# Fitting a nanobody to a winged helix-turn-helix protein

How does a binder cover a surface where oily and acidic side chains sit together? On this helical site, part of a winged helix-turn-helix protein from Amycolatopsis, leucine, phenylalanine and isoleucine lie among aspartates and glutamates. Burying hydrocarbon is favorable, but stripping water from a carboxylate is costly.

Target sequence: MQITITPPLAPEDRLFLEDAAEGGALAHRARIVLLAAEGMAVKDIVTTLGVSKPTVILWRKRYAAEGIAGLADRPKPGRPRRVRPVVP

Starting nanobody: QVQLVESGGGLVQAGGSLRLSCTASGRLDDNYILAWFRQAPGKEREFLATVLVRNDRAYYMDSVKGRFTISRDKGKNTVYLQMDSLKPEDTAVYYCTAHNLRSRYEYYWGQGTQVTVSS

Here is the predicted structure of the unmutated complex.
Amino acid sequence: MQITITPPLAPEDRLFLEDAAEGGALAHRARIVLLAAEGMAVKDIVTTLGVSKPTVILWRKRYAAEGIAGLADRPKPGRPRRVRPVVP
Amino acid sequence: QVQLVESGGGLVQAGGSLRLSCTASGRLDDNYILAWFRQAPGKEREFLATVLVRNDRAYYMDSVKGRFTISRDKGKNTVYLQMDSLKPEDTAVYYCTAHNLRSRYEYYWGQGTQVTVSS
């Protein structure tokens, strides 16, 4: 049995990911997350998108850890926090 | 830093309408995603609708599609939820949220506003 880590897709993130997947700098990252949320295995994402296996693993892990913010290109802002997302 | 303040909740009869407002105290650049959630007593929080600051595209959950409309006023830094054809099951505390693509630390919630729909 093969167990994969598939981050659940937050429903509030879906519109952003679908919009980003249409094209632009974040398109491959968004497509990776969307395919993973549909249950596609890493190897199939690699062949479907023409990206490397380390790339697929990276962006899945970034989304699972940081949500949408994990998909951006950024220098670290220097203000670490442990809360994401926060429910009042 | 972004602070969110909801308003416009109240008591309304079934079939009625309300418009909720959420005003942000900080700048909302194109990296922000705005959303409305609700939570009824004893239930889990429910996502309702979202809008992208970048292009004002909106998405709705099926439970509210056709009855609720999310919109923005860029000049007033405000997001709205127009709620029509209200039902008693819409009774809940309604929350707006803002989160920033560029920072896992910039996910903000309002304090909520109560909506009560009487039968």

All structures and binding outcomes here are computed, and none is measured. Residues are numbered sequentially along each chain, not by an antibody scheme. Each candidate is compared with the parent sequence, the best design up to that point.

## 1. N55Y

Is there any binding benefit from N55Y?

Prediction: None, it is a liability. In the parent sequence, Asn55 in the binder's CDR2 loop hydrogen-bonds to target Asp19. The candidate has no reliable modelled pose. A plausible inference is that tyrosine holds its hydroxyl too far out to replace the short amide.

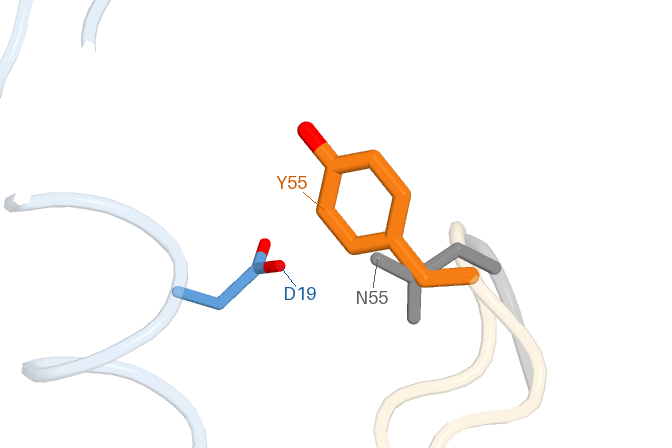
N55Y is overlaid on the parent pose, with the old side chain gray, the new one orange and target Asp19 blue. Here and below, any dashes link polar atoms that lie close in one sampled model; a bond that most other predictions lack is treated as absent in the text.

## 2. L52Y

Can the L52Y candidate out-bind the parent sequence?

Prediction: No, it falls short. Leu52 in CDR2 rests against target Leu15, Phe16 and Asp19. With tyrosine there, the binder's placement is uncertain, perhaps because a larger, polar-tipped ring crowds a space that suits leucine.

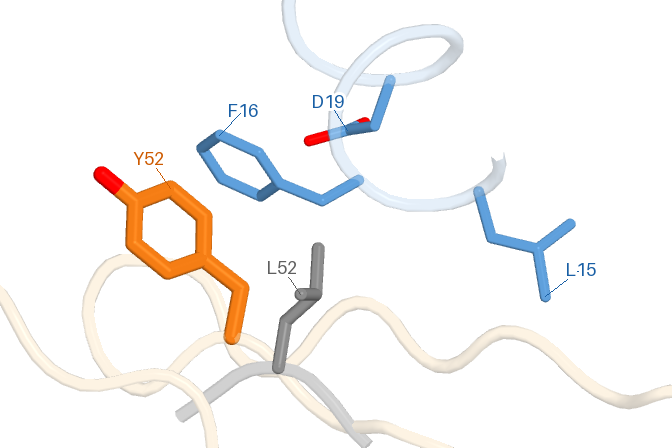
L52Y is shown with target Leu15, Phe16 and Asp19.

## 3. I33A/R54S/L101P/S103L

How does I33A/R54S/L101P/S103L fare against the parent sequence?

Prediction: It fares worse. Ile33 in CDR1 and Leu101 in CDR3 originally cover target Phe16 and Ile68. Arg54 in CDR2 forms a salt bridge with target Asp19, and Ser103 in CDR3 grazes target Ala69. No dependable pose emerges. Losing hydrophobic cover or a charge pair could hurt, but no single mutation can be blamed.

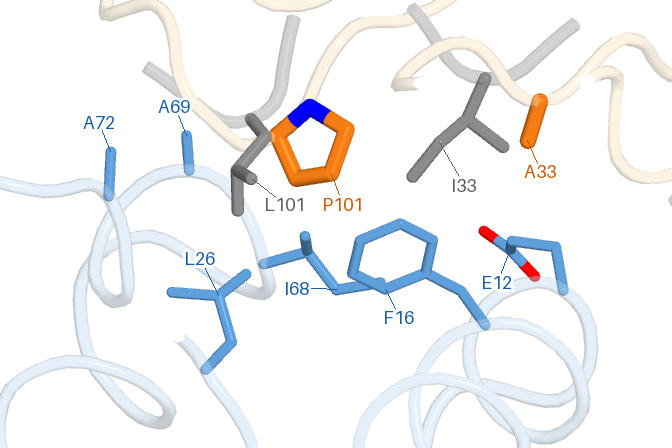
L101P and I33A are shown with target residues including Glu12, Phe16 and Ile68.

## 4. R104Y

True or false: R104Y outperforms the parent sequence in binding.

Prediction: False, it underperforms. Arg104 in CDR3 lies against target Glu66 and forms a salt bridge with it, though it also sits near the like charge of target Arg74. The candidate cannot be placed reliably. Losing the glutamate contact may outweigh any relief from repulsion.

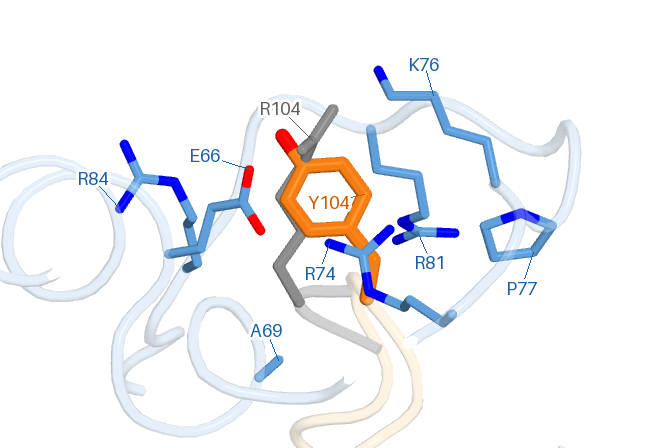
R104Y is overlaid on the parent pose, with target residues including Glu66, Ala69 and Arg74.

## 5. R54S/Y107R

With R54S/Y107R in place, does the binder hold the target more firmly?

Prediction: No, less firmly. Binder Arg54 pairs with target Asp19 in the parent sequence, and Tyr107 in CDR3 hydrogen-bonds to target Glu12. Serine lacks arginine's reach and charge, which may matter, but the new contacts are unresolved and the two effects cannot be separated.

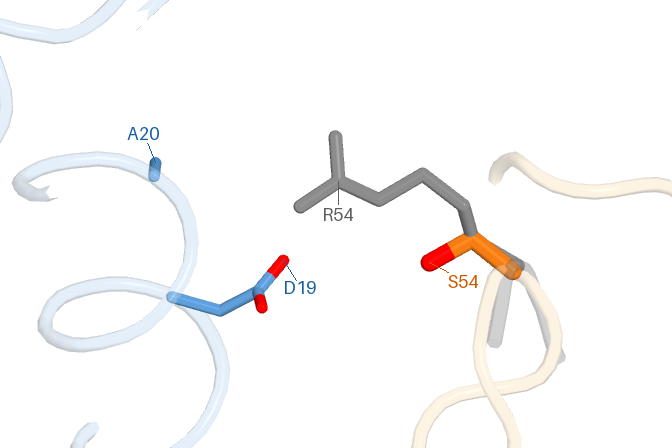
R54S is overlaid on the parent pose beside target Asp19 and Ala20.

## 6. L52Y/R54A/Y59G/Y107F

Could L52Y/R54A/Y59G/Y107F cost the binder some of its grip?

Prediction: Yes, the grip loosens. The mutations remove the binder's Arg54 charge from beside target Asp19, its Tyr107 hydroxyl from target Glu12, and its Tyr59 ring from target Arg14 and Leu15. They also include L52Y, which is unfavorable alone. Any of these could contribute, and there is no trustworthy pose to inspect.

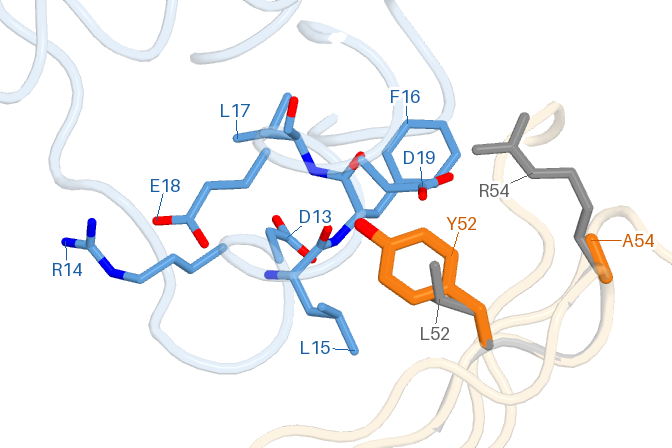
L52Y and R54A are overlaid on the parent pose, with target residues including Leu15, Phe16 and Asp19.

## 7. Y59R

Does Y59R bring any binding benefit?

Prediction: Yes, a benefit is expected, and this candidate becomes the parent sequence. Like the tyrosine before it, Arg59 in CDR2 lies against target Arg14 and Leu15. Elsewhere, binder His99 gains contact with target Ile68.

The gain comes despite a new positive charge near target Arg14. Arginine's hydrocarbon stem may preserve the packing while its charge suits the generally acidic surroundings, although no salt bridge from it appears.

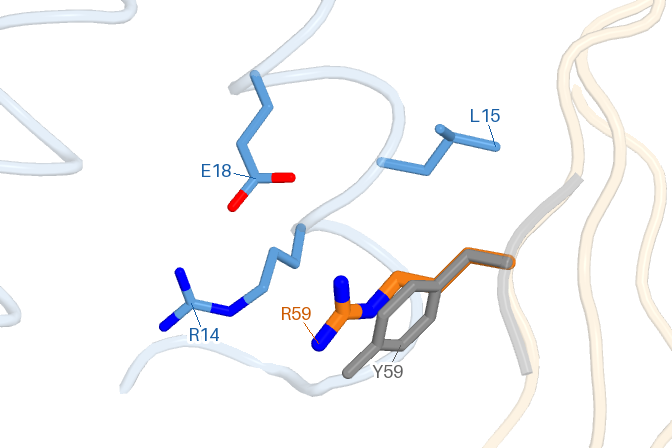
Y59R is shown with target Arg14, Leu15 and Glu18.

## 8. R57L

Can R57L bind more tightly than the parent sequence?

Prediction: No, it falls far short. Arg57 in CDR2 forms salt bridges with target Asp19 and Glu22. The candidate lacks a well-defined pose, but leucine can offer these carboxylates neither charge nor a hydrogen bond, a likely reason for the large loss.

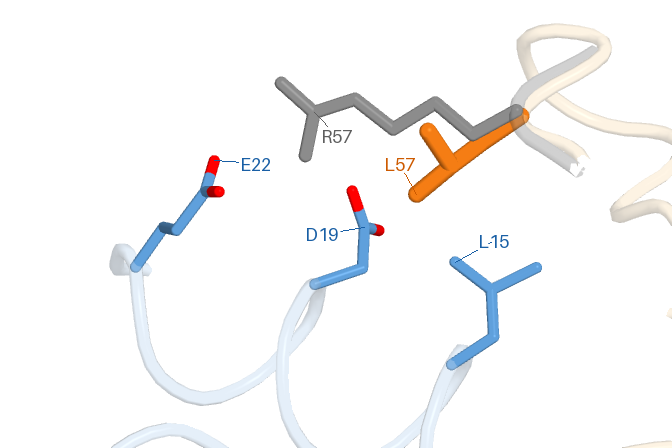
R57L is overlaid on the parent pose beside target Leu15, Asp19 and Glu22.

## 9. A58T/H99K/E106P/Y107R

How does A58T/H99K/E106P/Y107R compare with the parent sequence?

Prediction: It fares better, and all four mutations carry forward. In CDR3, His99 touches target Ile68, whereas its replacement Lys99 forms salt bridges with target Glu12 and Asp13. Binder Tyr107 has no steady contact in this parent, but Arg107 pairs with target Glu12. Binder position 58 still only brushes target Leu15, and position 106 still makes no lasting contact.

Some packing is lost: binder Ile33, Phe37 and Met61 part from target Phe16, Glu12 and Pro11, respectively. The new charge pairs plausibly outweigh this, and removing a binder glutamate may help near an acidic site, but the credit belongs to the set.

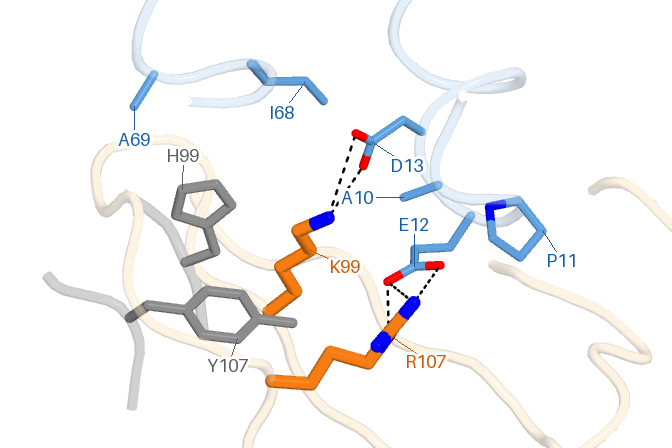
H99K and Y107R are shown with target residues including Glu12, Asp13 and Ile68.

## 10. T50I/R104L

True or false: T50I/R104L binds better than the parent sequence.

Prediction: False, it underperforms by a wide margin. Thr50 in CDR2 originally touches target Leu15, and binder Arg104 lies against target Glu66. The candidate has no convincing pose. Leucine, like tyrosine earlier, may be a poor substitute for a positive charge beside glutamate, though the bulkier isoleucine could also be responsible.

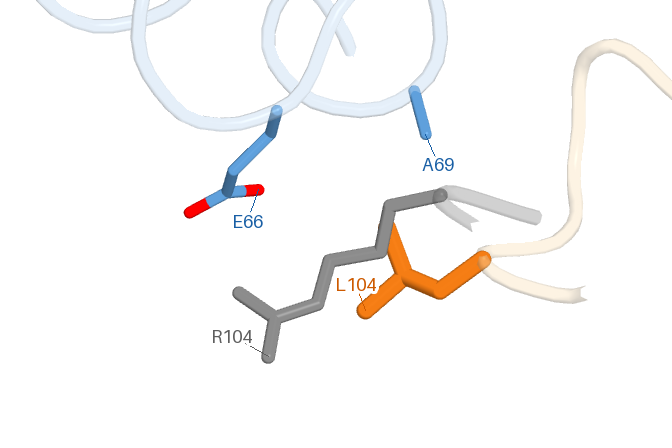
R104L is overlaid on the parent pose beside target Glu66 and Ala69.

## 11. R54S/R59Y

Would the binder hold on more firmly with R54S/R59Y?

Prediction: No, far less firmly. In the parent sequence, binder Arg54 rests on target Phe16 and pairs with Asp19. Binder Arg59 adds a hydrogen bond to the backbone of target Pro11 to its packing. The new contacts are uncertain, but undoing a favorable mutation and shedding two positive charges plausibly weakens attraction to this surface.

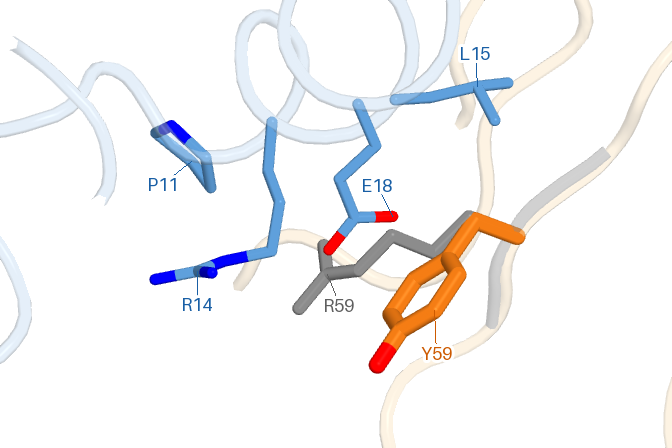
R59Y is overlaid on the parent pose with target Pro11, Arg14, Leu15 and Glu18.

## 12. R57N

Could R57N weaken the binder's grip?

Prediction: No, the grip stays about the same, and the parent sequence is kept. Binder Asn57 trades arginine's salt bridges with target Asp19 and Glu22 for a hydrogen bond to Asp19, and still touches target Leu15. Binder Arg54 also loses its salt bridge to that aspartate. Set beside R57L, this suggests that position 57 needs a polar partner for the carboxylate more than a full charge.

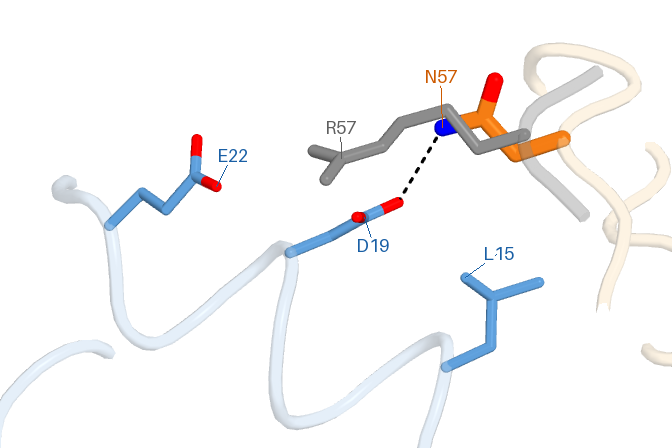
R57N is shown with target Leu15, Asp19 and Glu22.

## 13. N31D/I33A/R59Y/L101A

Is any binding gained from N31D/I33A/R59Y/L101A?

Prediction: None, the combination is a liability. In CDR1, position 31 goes from no steady contact to grazing target Phe16, and position 33 moves from target Glu12 to Phe16. Binder Tyr59 touches target Pro11, Arg14 and Leu15 without arginine's backbone hydrogen bond, while binder Ala101 still meets target Phe16 and Ile68.

The whole pose shifts, and binder Lys99 and Arg107 both lose their salt bridges to target Glu12. Part of the cost may therefore arise at residues that are not mutated.

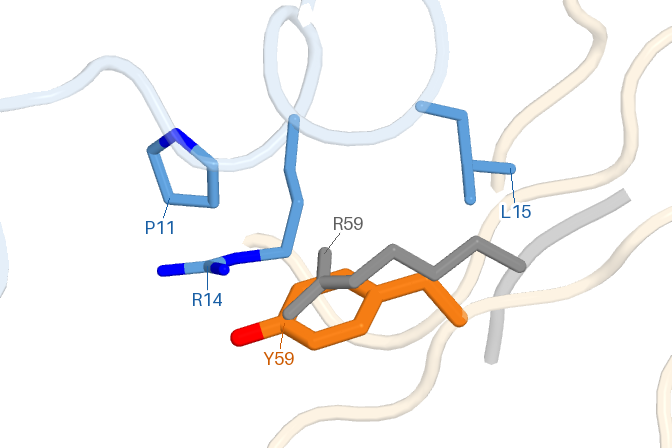
R59Y is shown with target Pro11, Arg14 and Leu15.

## 14. R54K/R59W

Can R54K/R59W out-bind the parent sequence?

Prediction: No, it falls far behind. Binder Lys54 keeps the salt bridge with target Asp19 but loses arginine's contact with Phe16. Binder Trp59 lies on target Pro11 and Leu15, giving up the backbone hydrogen bond and the contact with target Arg14. Binder Thr50 gains contact with target Glu12. Arginine's shape may matter at either position, but these modest changes do not fully explain so large a loss.

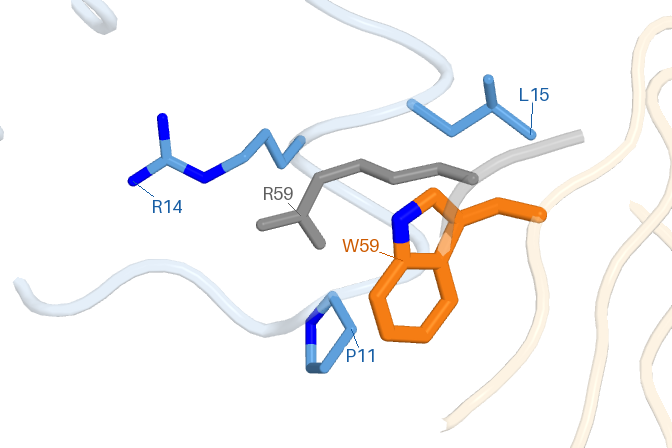
R59W is shown with target Pro11, Arg14 and Leu15.

## 15. I33A/R102Q

How does I33A/R102Q fare relative to the parent sequence?

Prediction: It fares better, and both mutations are kept. Binder Ala33 touches target Glu12, as isoleucine does. In CDR3, Arg102 grazes target Ala69, and Gln102 also skims Phe16 and Ile68.

More changes elsewhere. Binder Thr50 and Leu101 gain contact with target Glu12, and binder Arg104 hydrogen-bonds to the backbone of target Ala65. In exchange, target Glu12 loses its contact with binder Phe47 and its salt bridge with Lys99, and binder Arg59 loses its backbone hydrogen bond. Smaller side chains may let the loops settle differently, but neither mutation is tested alone, and I33A also appears in two weaker candidates.

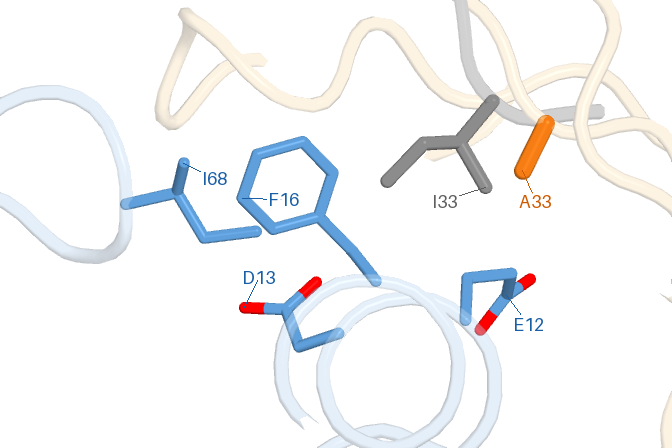
I33A is shown with target Glu12, Asp13, Phe16 and Ile68.

## 16. R57L/R104Y

True or false: R57L/R104Y improves on the binding of the parent sequence.

Prediction: False, it does far worse. In the parent sequence, binder Arg57 pairs with target Asp19 and Glu22, while binder Arg104 meets target Glu66 and the Ala65 backbone. The candidate's pose is unresolved. Each mutation is unfavorable alone on an earlier parent, consistent with a poor match between these less polar side chains and their acidic neighbors.

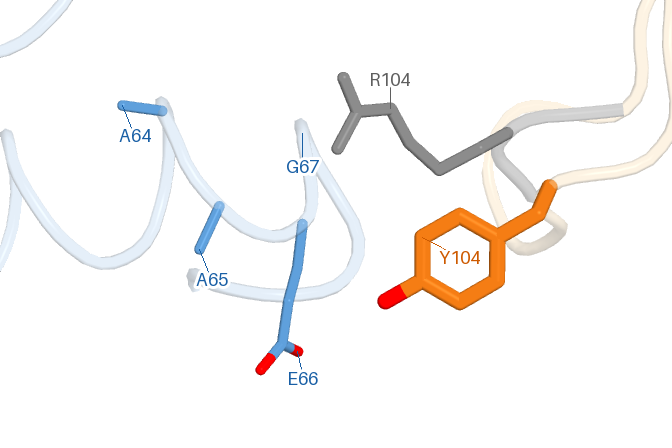
R104Y is overlaid on the parent pose with target Ala64, Ala65, Glu66 and Gly67.

## What does this target want from a binder?

The best design overall is candidate 15, which carries I33A/A58T/Y59R/H99K/R102Q/E106P/Y107R. It is predicted to bind far better than the starting nanobody, and its interface is modelled with confidence.

Final sequence: QVQLVESGGGLVQAGGSLRLSCTASGRLDDNYALAWFRQAPGKEREFLATVLVRNDRTRYMDSVKGRFTISRDKGKNTVYLQMDSLKPEDTAVYYCTAKNLQSRYPRYWGQGTQVTVSS

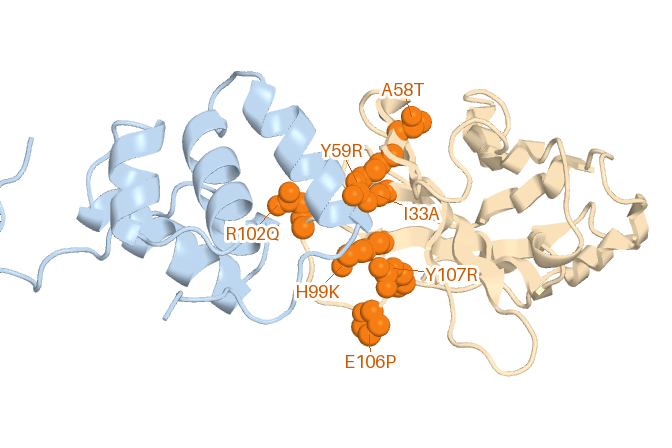
The final complex shows the target in pale blue and the binder in pale orange, with side chains that differ from the start as orange spheres.

The predictions favor a hydrophobic center bordered by positive and polar side chains. Binder Leu52 and Leu101 together cover target Leu15, Phe16 and Ile68, with further packing from binder Phe47 and Thr50. In CDR2, Arg54, Asn55 and Arg57 converge on target Asp19, and asparagine is tolerated at 57. In CDR3, Lys99 and Arg107 pair with target Asp13 and Glu12, respectively, while binder Arg104 reaches target Ala65 and Glu66. Arginine at binder position 59 is the only gain traced to a single mutation, so the other retained mutations are supported only as sets.

The predictions disfavor tyrosine at binder positions 52, 55 and 104, and leucine at 57. Every candidate that replaces binder Arg54 also fares worse, though always alongside other mutations. Overall, they favor keeping aliphatic side chains over the oily patch and giving the surrounding carboxylates well-placed hydrogen-bond donors or positive charges.